Scientist: The target is a PqqD family protein from Myxococcia, and the sequence may be just one domain of it.
Target sequence: MSSLKQNSSVHFRNFDEHLILLDPNNALLHQLNEVGARIWELCDGQHTANEIANTLAQEYDVSVEQAREDLEQFTTQLKAKNLVTVGSSATT
The binder is an antibody Fv, with heavy chain HC and light chain LC.
Starting binder, VH then VL: VH: EVQLVESGGGLMRPGGSLKLSCAASGFKFSKYSMSWVRQTPEKRLEWVAYIDQNGYLMYYADTEKGRFTISRDNAKNTLYLQLSSLKIEDTAMYYCVREDEDEGLFDYWGQGTSVTVSS VL: DIKMTQSPSSMYASLGERVTFTCKASQDNVKGVSWFQQRPGKSPKTLIYRTSNLFDGVPSRFSGSGSGQDYSLTISSLEYEDMGVYFCLQLYDLPATFGGGTKLELK

Here is the predicted structure of the unmutated complex.
């Protein structure tokens, strides 16, 4: 299973042109720009990484290969910060 | 060779604003996360802010909460730090630093740009 | 936050001496320490990462060791160009934190 899902302990709110993530278990506030926020939204446990990349390629008019590469770099950071989970989702 | 050149520092009054720049060359800028680190007059080093490779994710030191904004323009190979609501304790040399995420290190440092805040 | 303590703030040594710098973490969940050199009037330069790995271009007279809360940097035989301030850093438990530095001066 390669779906990405927001960590349920993370709260989020929009401020200006950024999305702010607050994790009660992590003292640091994380700030996402517009593209980062869109990827976060798509990390709902319903999409594979490939499906997210295809969506980004269409929405931002870039190649699927470029979208996949950018997605992998970004989601690696989200996993390292414990903001998303992979393969641990029990729901669809 | 990796080069990081900061600019935009100066003398400011408390409450003022200033935007720092860091010009990067000699490497593929868009493949690296970047940070700002500052050195106080007492020579203490303090991490300030982080931005990922595409500018999608940023995080900041608690002491600068809400006052600083890190950004990057990968087309211009430039990292930025917007300083706002400046305080005297923000007086420091500000360094642009490249991160090697795979090895977990700050590998290259710029020469720094000086910010002085005094009344 | 993990506090990194370096003491003393300065030390003196002669050319050719073995010099050891120490750095103590406030908690033992630090997973490794980096070391930096700042020569007079220059920006910091990376020496060691993940406790014992020598960064490219750094002379082999530098070495690092440690575990848990106690870390050290050693210069096996001091050379004139080694004069400056040495800092330790932990980068694994956010936020990243630096030690206060130890200034190395020649006798």
């Amino acid at each position: 299973m390669s779906s990405l899902k927001q960590n349920s302990s993370v709260h989020f709110r929009n401020f200006d042109e950024h999305l702010i993530l607050l994790d009660p278990n992590n003292a640091l506030l994380h700030q996402l720009n517009e593209v980062g926020a869109r990827i976060w939204e798509l990390c709902d446990g319903q999409h594979t990484a490939n499906e997210i990349a295809n969506t980004l390629a269409q929405e931002y008019d870039v190649s699927v290969e470029q979208a996949r590469e950018d997605l992998e770099q970004f989601t690696t950071q989200l996993k390292a910060k414990n903001l998303v989970t992979v393969g641990s989702s029990a729901t669809t | 060779e990796v080069q990081l050149v900061e600019s935009g520092g100066g003398l400011m009054r408390p409450g003022g604003s200033l935007k720092l720049s860091c010009a990067a060359s000699g490497f593929k800028f868009s493949k690296y996360s970047m940070s700002w680190v500052r050195q106080t007059p007492e020579k203490r080093l303090e991490w300030v802010a982080y931005i990922d490779q595409n500018g999608y994710l940023m995080y900041y030191a608690d002491t600068e909460k809400g006052r600083f904004t890190i950004s990057r323009d990968n087309a211009k190979n430039t990292l930025y730090l917007q300083l706002s609501s400046l305080k005297i304790e923000d007086t420091a040399m500000y360094y642009c630093v490249r991160e090697d995420e795979d090895e977990g290190l700050f590998d290259y440092w710029g020469q720094g740009t000086s910010v002085t805040v005094s009344s | 936050d993990i506090k990194m303590t370096q003491s003393p703030s300065s030390m003196y040594a002669s050319l050719g001496e073995r010099v050891t710098f120490t750095c103590k973490a406030s908690q033992d969940n630090v997973k490794g320490v980096s070391w930096f050199q700042q020569r007079p009037g220059k920006s910091p330069k990376t020496l060691i990462y993940r406790t014992s790995n020598l960064f490219d271009g750094v002379p082999s007279r530098f070495s690092g060791s440690g575990s848990g809360q106690d870390y050290s940097l050693t210069i096996s035989s001091l050379e004139y160009e080694d004069m400056g301030v040495y800092f330790c850093l932990q980068l694994y438990d956010l936020p990243a934190t630096f030690g206060g530095g130890t200034k190395l001066e020649l006798k």
Which part of the target does it face?

Colleague: A strand running through target H30, Q31 and L32, the loop residues L28 and N33 beside it, and helix residues including V35, I39, D70, F74, Q77 and K81. Most contacts come from CDR-H2 of HC, with LC L94 reaching L28. Numbering runs straight along each chain. All structures and all gains, losses or ties here are computed estimates, not measurements.

Scientist: Take HC Q53R/G55L, both in CDR-H2. Q53 lies near target Q73 and Q77, and G55 makes a backbone H-bond to N33. Is this variant worth pursuing for binding?

Colleague: No, it is predicted to bind far worse, so the parent sequence stays. The model no longer places either residue reliably. Arginine adds charge and leucine adds bulk, and either might be to blame; the pair can't separate them.

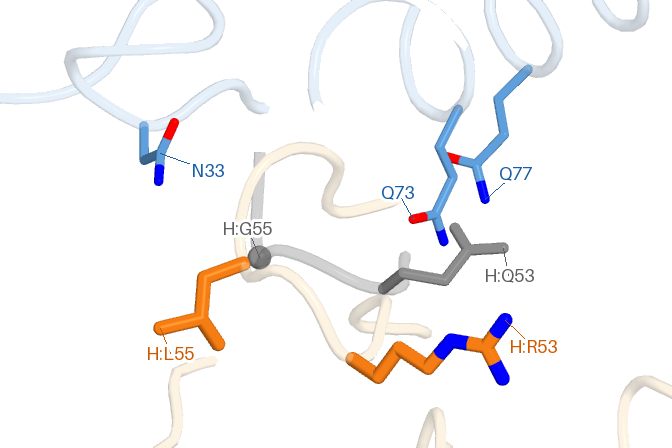
HC Q53R/G55L near target N33, Q73 and Q77, with old side chains gray, new ones orange and target residues blue. In every panel, a dashed line is a polar contact in that particular model; the text follows the consensus of the predictions, so the two can differ.

Scientist: HC Y59, also in CDR-H2, packs against target L28, H30 and K81. Would the Y59L variant bind the target less well than the parent sequence?

Colleague: No, it is predicted to bind better, and Y59L joins the parent sequence. L59 keeps H30 and K81 but gives up L28, which HC W47 now covers. HC Y50 also gains K81, and HC Y60 pairs with L29 through the backbone, while HC L57 loses H30. Perhaps the smaller, still greasy leucine lets its neighbors settle closer.

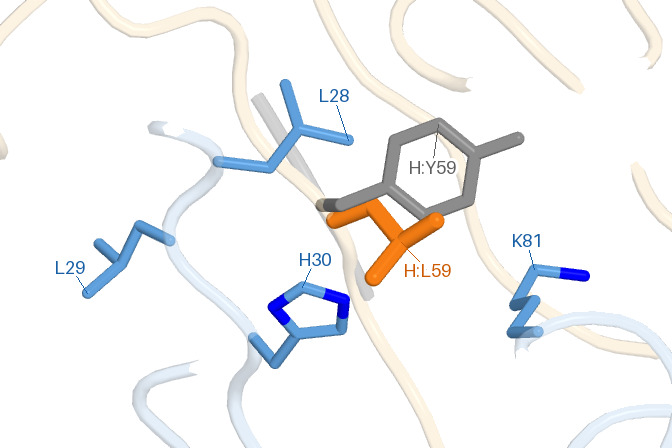
HC Y59L near target L28, L29, H30 and K81.

Scientist: HC Y56 sits at the tip of CDR-H2. Its backbone pairs with target N33, and its ring rests on V35, G36, I39 and F74. How would Y56Q change the interaction with the target?

Colleague: It would weaken it greatly, by prediction, so the edit is dropped. The modelled pose becomes unreliable. Glutamine is polar and has no ring, which probably suits this mostly apolar pocket poorly.

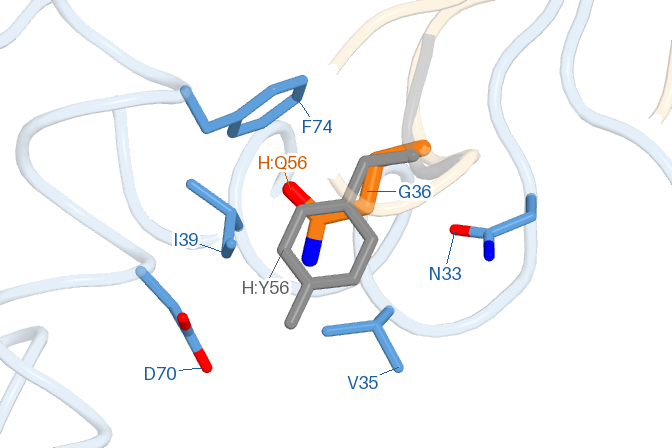
HC Y56Q laid onto the earlier design's pose, near target N33, V35, G36, I39, D70 and F74.

Scientist: And something smaller there? If Y56S were adopted, would it be worth keeping for binding purposes?

Colleague: No, predicted binding declines sharply with it, and the parent sequence is unchanged. Again there is no dependable placement. Serine is small as well as polar, so it likely leaves much of the tyrosine's space against V35, I39 and F74 empty.

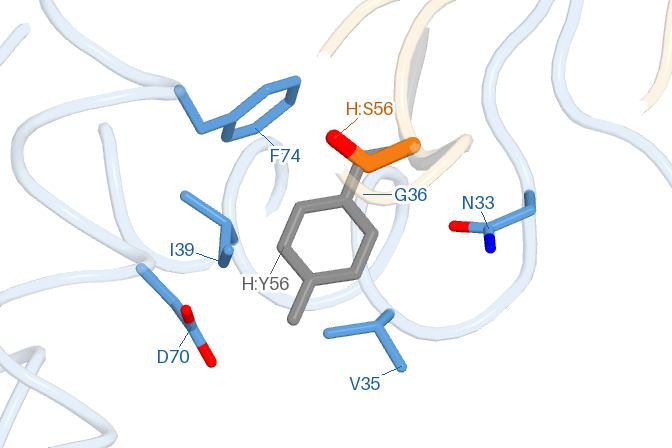
HC Y56S laid onto the earlier design's pose, near target N33, V35, G36, I39, D70 and F74.

Scientist: Then consider removing the side chain altogether. Is the Y56G variant worth pursuing for binding?

Colleague: No, it is expected to bind far worse, and it is not carried forward. The tyrosine's contacts can't be traced in a trustworthy pose. Glycine has no side chain to offer the pocket, which is the likely problem.

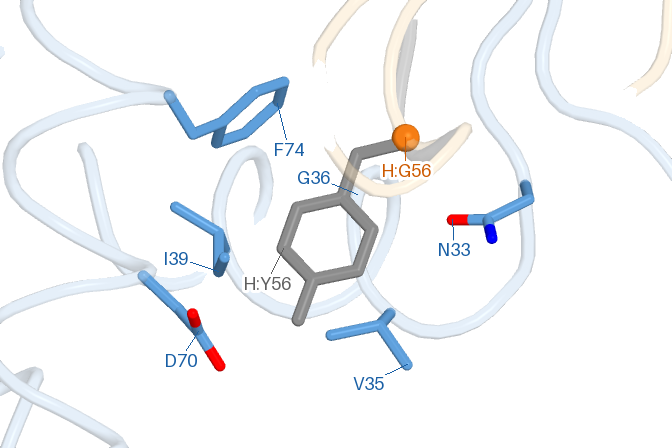
HC Y56G laid onto the earlier design's pose, near target N33, V35, G36, I39, D70 and F74.

Scientist: Arginine is long, and target D70 is close by. Would the Y56R variant bind the target less well than the parent sequence?

Colleague: Yes, much less well, according to the predictions, so Y56 remains. The model finds no convincing position for R56. Length alone doesn't seem to replace the ring, and a positive charge probably sits badly beside V35, I39 and F74.

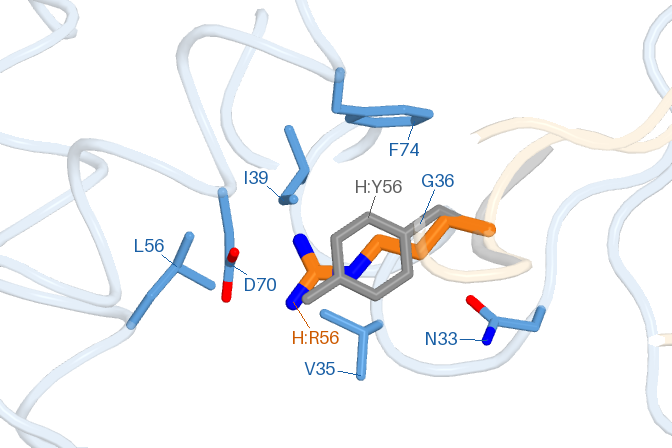
HC Y56R laid onto the earlier design's pose, near target N33, V35, G36, I39, D70 and F74.

Scientist: Back to HC Q53, which in the current parent sequence packs against target Q73. How would Q53N change the interaction with the target?

Colleague: It likely wouldn't change it; predicted binding is about the same, and the parent sequence keeps Q53. N53 trades the packing for an H-bond to Q73. Both side chains are polar amides, so one plausibly stands in for the other.

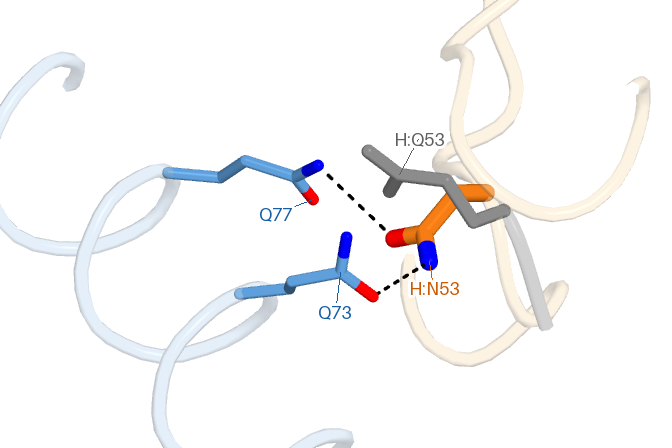
HC Q53N near target Q73 and Q77.

Scientist: At HC 56, phenylalanine keeps the ring and loses only the hydroxyl. If Y56F were adopted, would it be worth keeping for binding purposes?

Colleague: Not especially; predicted binding barely changes, and Y56 stays. F56 keeps the backbone pairing with N33 and the packing on V35, G36, I39 and F74, and adds D70. The hydroxyl seems to matter little here, while the aromatic ring is what both versions share.

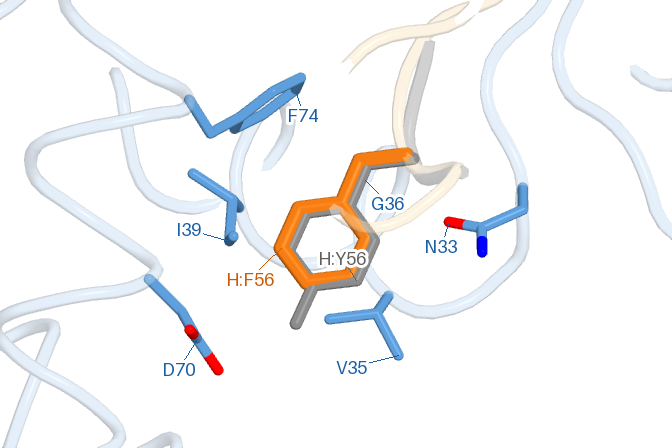
HC Y56F near target N33, V35, G36, I39, D70 and F74.

Scientist: G55L came up earlier alongside Q53R. On its own, is the G55L variant worth pursuing for binding?

Colleague: No, it is predicted to bind far worse, and G55 stays. The backbone H-bond to N33 is no longer modelled with any confidence. So leucine at 55 is enough for a large predicted loss without Q53R, probably because it puts bulk where glycine has none.

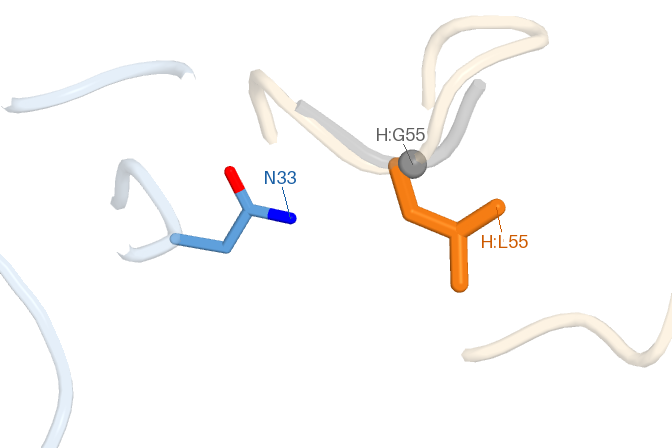
HC G55L near target N33.

Scientist: Now Q53N joined by a trim at HC L57, which packs on target L32 and K81. Would the Q53N/L57V variant bind the target less well than the parent sequence?

Colleague: Yes, far less well by prediction, so neither edit is kept. Neither residue has a reliable position in the model. Q53N alone made little difference, so suspicion falls on L57V, alone or in combination. Valine is smaller and may fill the space less fully.

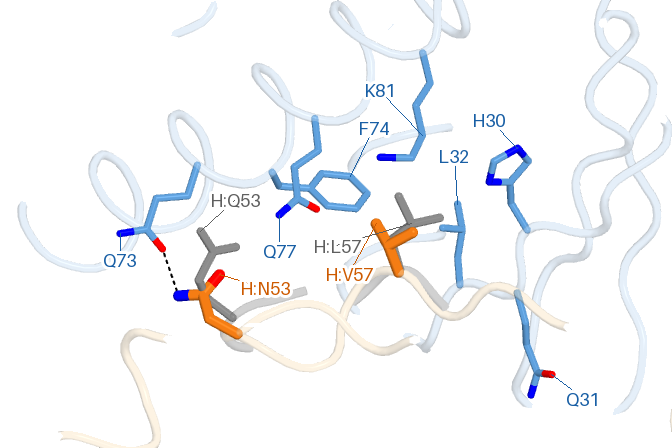
HC Q53N/L57V near target H30, Q31, L32, Q73, F74, Q77 and K81.

Scientist: HC E101 in CDR-H3 packs on target Q77. How would E101H change the interaction with the target?

Colleague: It likely wouldn't change it; the variant is predicted to bind about as well, and E101 remains. H101 has only a marginal contact with Q77. The glutamate's negative charge doesn't appear essential here.

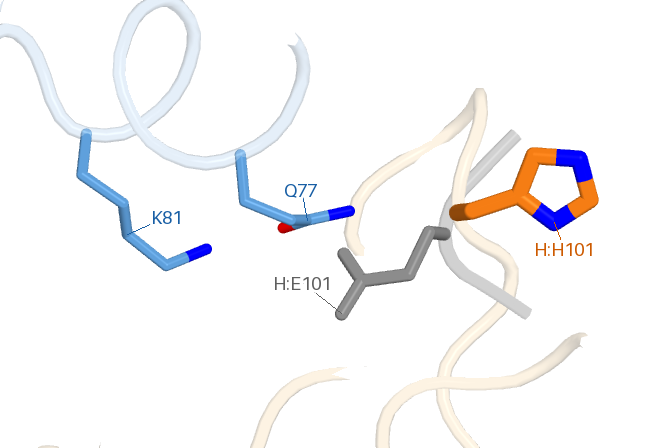
HC E101H near target Q77 and K81.

Scientist: On the light chain, L94 in CDR-L3 packs on target L28 and K81. If L94E were adopted, would it be worth keeping for binding purposes?

Colleague: Yes, predicted binding improves with it, and L94E joins Y59L in the parent sequence. E94 still touches L28, and it adds an H-bond to N26 and a salt bridge with K81. HC Y50 and L59 give up K81 and HC Y60 loses its pairing with L29, but the match of opposite charges probably outweighs that.

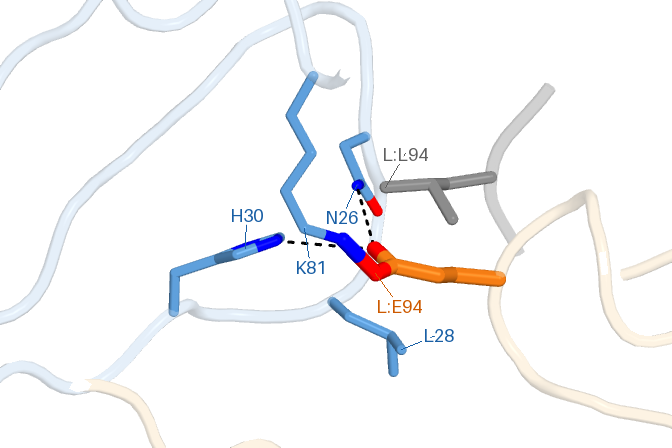
LC L94E near target N26, L28, H30 and K81.

Scientist: Next door, LC P95 only grazes target L28. Is the P95A variant worth pursuing for binding?

Colleague: No, it is predicted to bind worse, so P95 stays. The contacts don't explain why: A95 actually packs on L28, and HC N54 gains an H-bond to Q73.

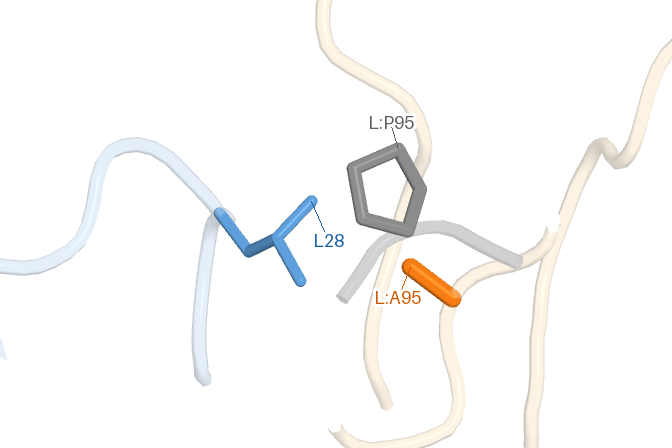
LC P95A near target L28.

Scientist: HC M58 in CDR-H2 pairs with target Q31 through the backbone and also packs on it. Would the M58F variant bind the target less well than the parent sequence?

Colleague: No, about as well, by prediction, and the parent sequence keeps M58. F58 holds the pairing and reaches H18, L32 and N33 besides Q31. HC E101 loses an H-bond to Q77, which may offset the larger ring's extra contact.

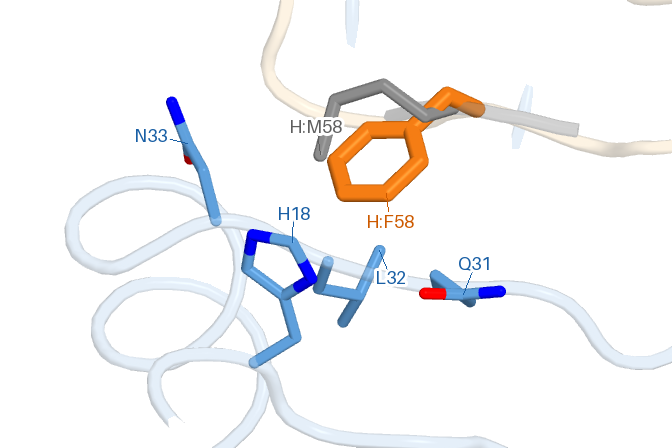
HC M58F near target H18, Q31, L32 and N33.

Scientist: Return to HC G55, this time with a branched side chain. How would G55I change the interaction with the target?

Colleague: It would weaken it greatly, by prediction, and G55 is retained. Yet I55 keeps the backbone H-bond to N33, and HC Y60 and D62 gain contacts with L29 and A27. LC E94 does lose its H-bond to N26. That seems a small change for so large a drop; added bulk at 55 is a possible cause, not a demonstrated one.

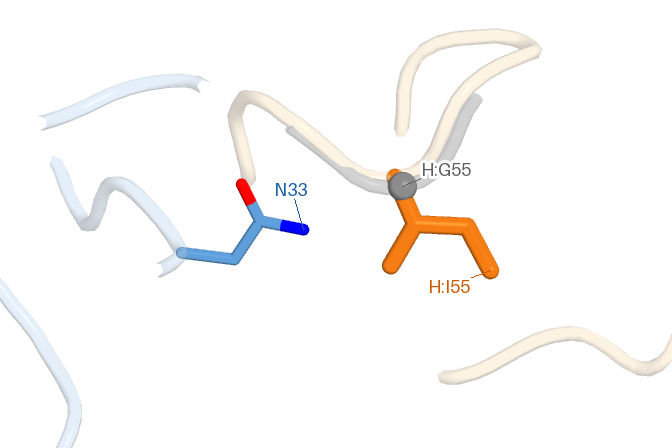
HC G55I near target N33.

Scientist: With LC E94 in place, HC Y56 also packs on target D70. If Y56S were adopted in this parent sequence, would it be worth keeping for binding purposes?

Colleague: No, predicted binding again falls sharply, and Y56 stays. The model can't settle S56 in this background either. The small polar side chain still looks like a poor substitute for the ring.

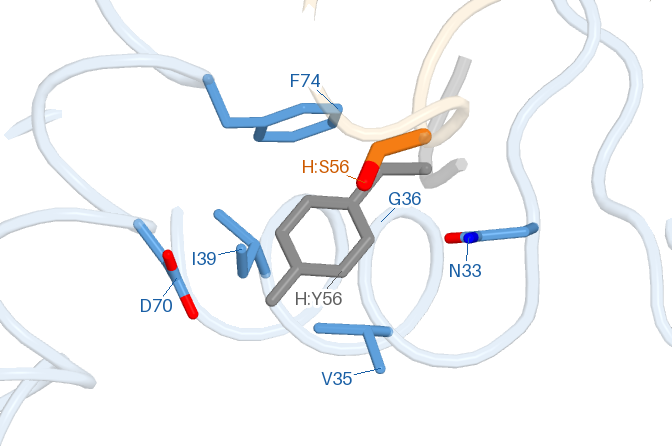
HC Y56S near target N33, V35, G36, I39, D70 and F74.

Scientist: What about an apolar residue without a ring, together with a light-chain edit? Is the HC Y56I/LC P95T variant worth pursuing for binding?

Colleague: No, it is predicted to bind far worse, and neither edit is kept. I56 holds the backbone pairing with N33 and touches F74, but loses V35, G36, I39 and D70. T95 packs on L28. The lost ring fits the earlier pattern at 56, though the two edits can't be separated.

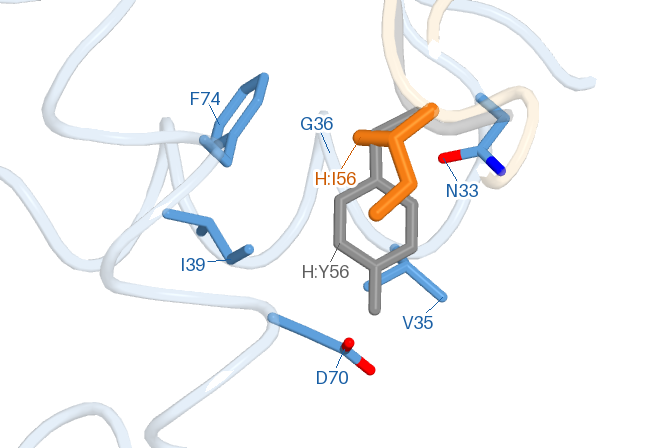
HC Y56I near target N33, V35, G36, I39, D70 and F74.

Scientist: Consider HC Q53G/M58F. Q53 now makes only slight contact with target Q73 and Q77, while M58 pairs with and packs on Q31. Would this variant bind the target less well than the parent sequence?

Colleague: No, it is predicted to bind better, and both edits enter the parent sequence. G53 still grazes Q73, while F58 keeps Q31 and adds N33. Elsewhere in HC, S30 gains a backbone H-bond to Q73, Y50 packs on K81 and D52 on F74; N54 loses its H-bond to D70, and Y56 loses D70. M58F alone was neutral, so Q53G may help, alone or through the pairing, but it has no test of its own.

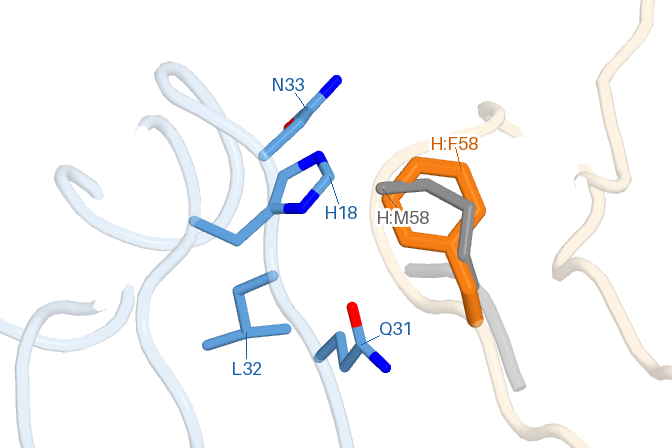
HC M58F near target H18, Q31, L32 and N33.

Scientist: So which design stands as the overall best?

Colleague: This last one, carrying HC Q53G, M58F and Y59L with LC L94E. It is predicted to bind far better than the starting design, with a confidently modelled interface. Whether it really binds is unknown.
Final binder, VH then VL: VH: EVQLVESGGGLMRPGGSLKLSCAASGFKFSKYSMSWVRQTPEKRLEWVAYIDGNGYLFLYADTEKGRFTISRDNAKNTLYLQLSSLKIEDTAMYYCVREDEDEGLFDYWGQGTSVTVSS VL: DIKMTQSPSSMYASLGERVTFTCKASQDNVKGVSWFQQRPGKSPKTLIYRTSNLFDGVPSRFSGSGSGQDYSLTISSLEYEDMGVYFCLQLYDEPATFGGGTKLELK

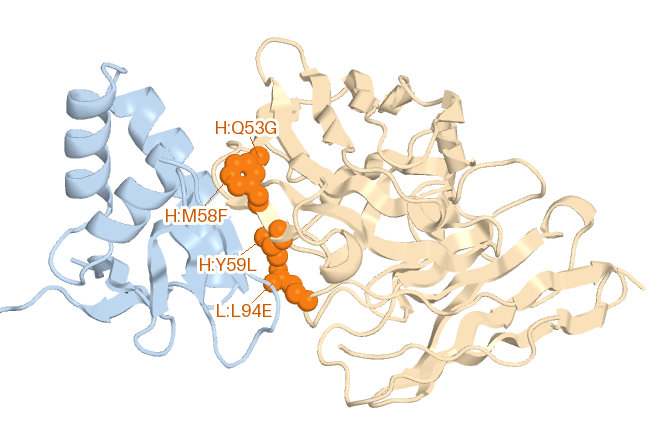
The whole final complex, target pale blue and binder pale orange, with side chains that differ from the start as orange spheres.

Scientist: What does this target want from a binder?

Colleague: The predictions favor a CDR-H2 laid along the target's strand, with an aromatic residue at HC 56 over V35, G36, I39 and F74. Tyrosine and phenylalanine serve about equally; glutamine, serine, glycine and arginine all look much worse, and isoleucine did too, though only alongside P95T. Keep glycine at HC 55, since leucine and isoleucine both cost a great deal. Keep leucine at HC 57, with some doubt, because valine was tried only with Q53N. Leucine suits HC 59, near L28 and H30. At LC 94, an acidic side chain answers K81, and LC P95 is best left alone, since alanine is predicted to weaken binding. HC 53 tolerates asparagine, and glycine works there alongside F58, but how the two share that gain is unresolved. HC 101 appears forgiving, at least toward histidine.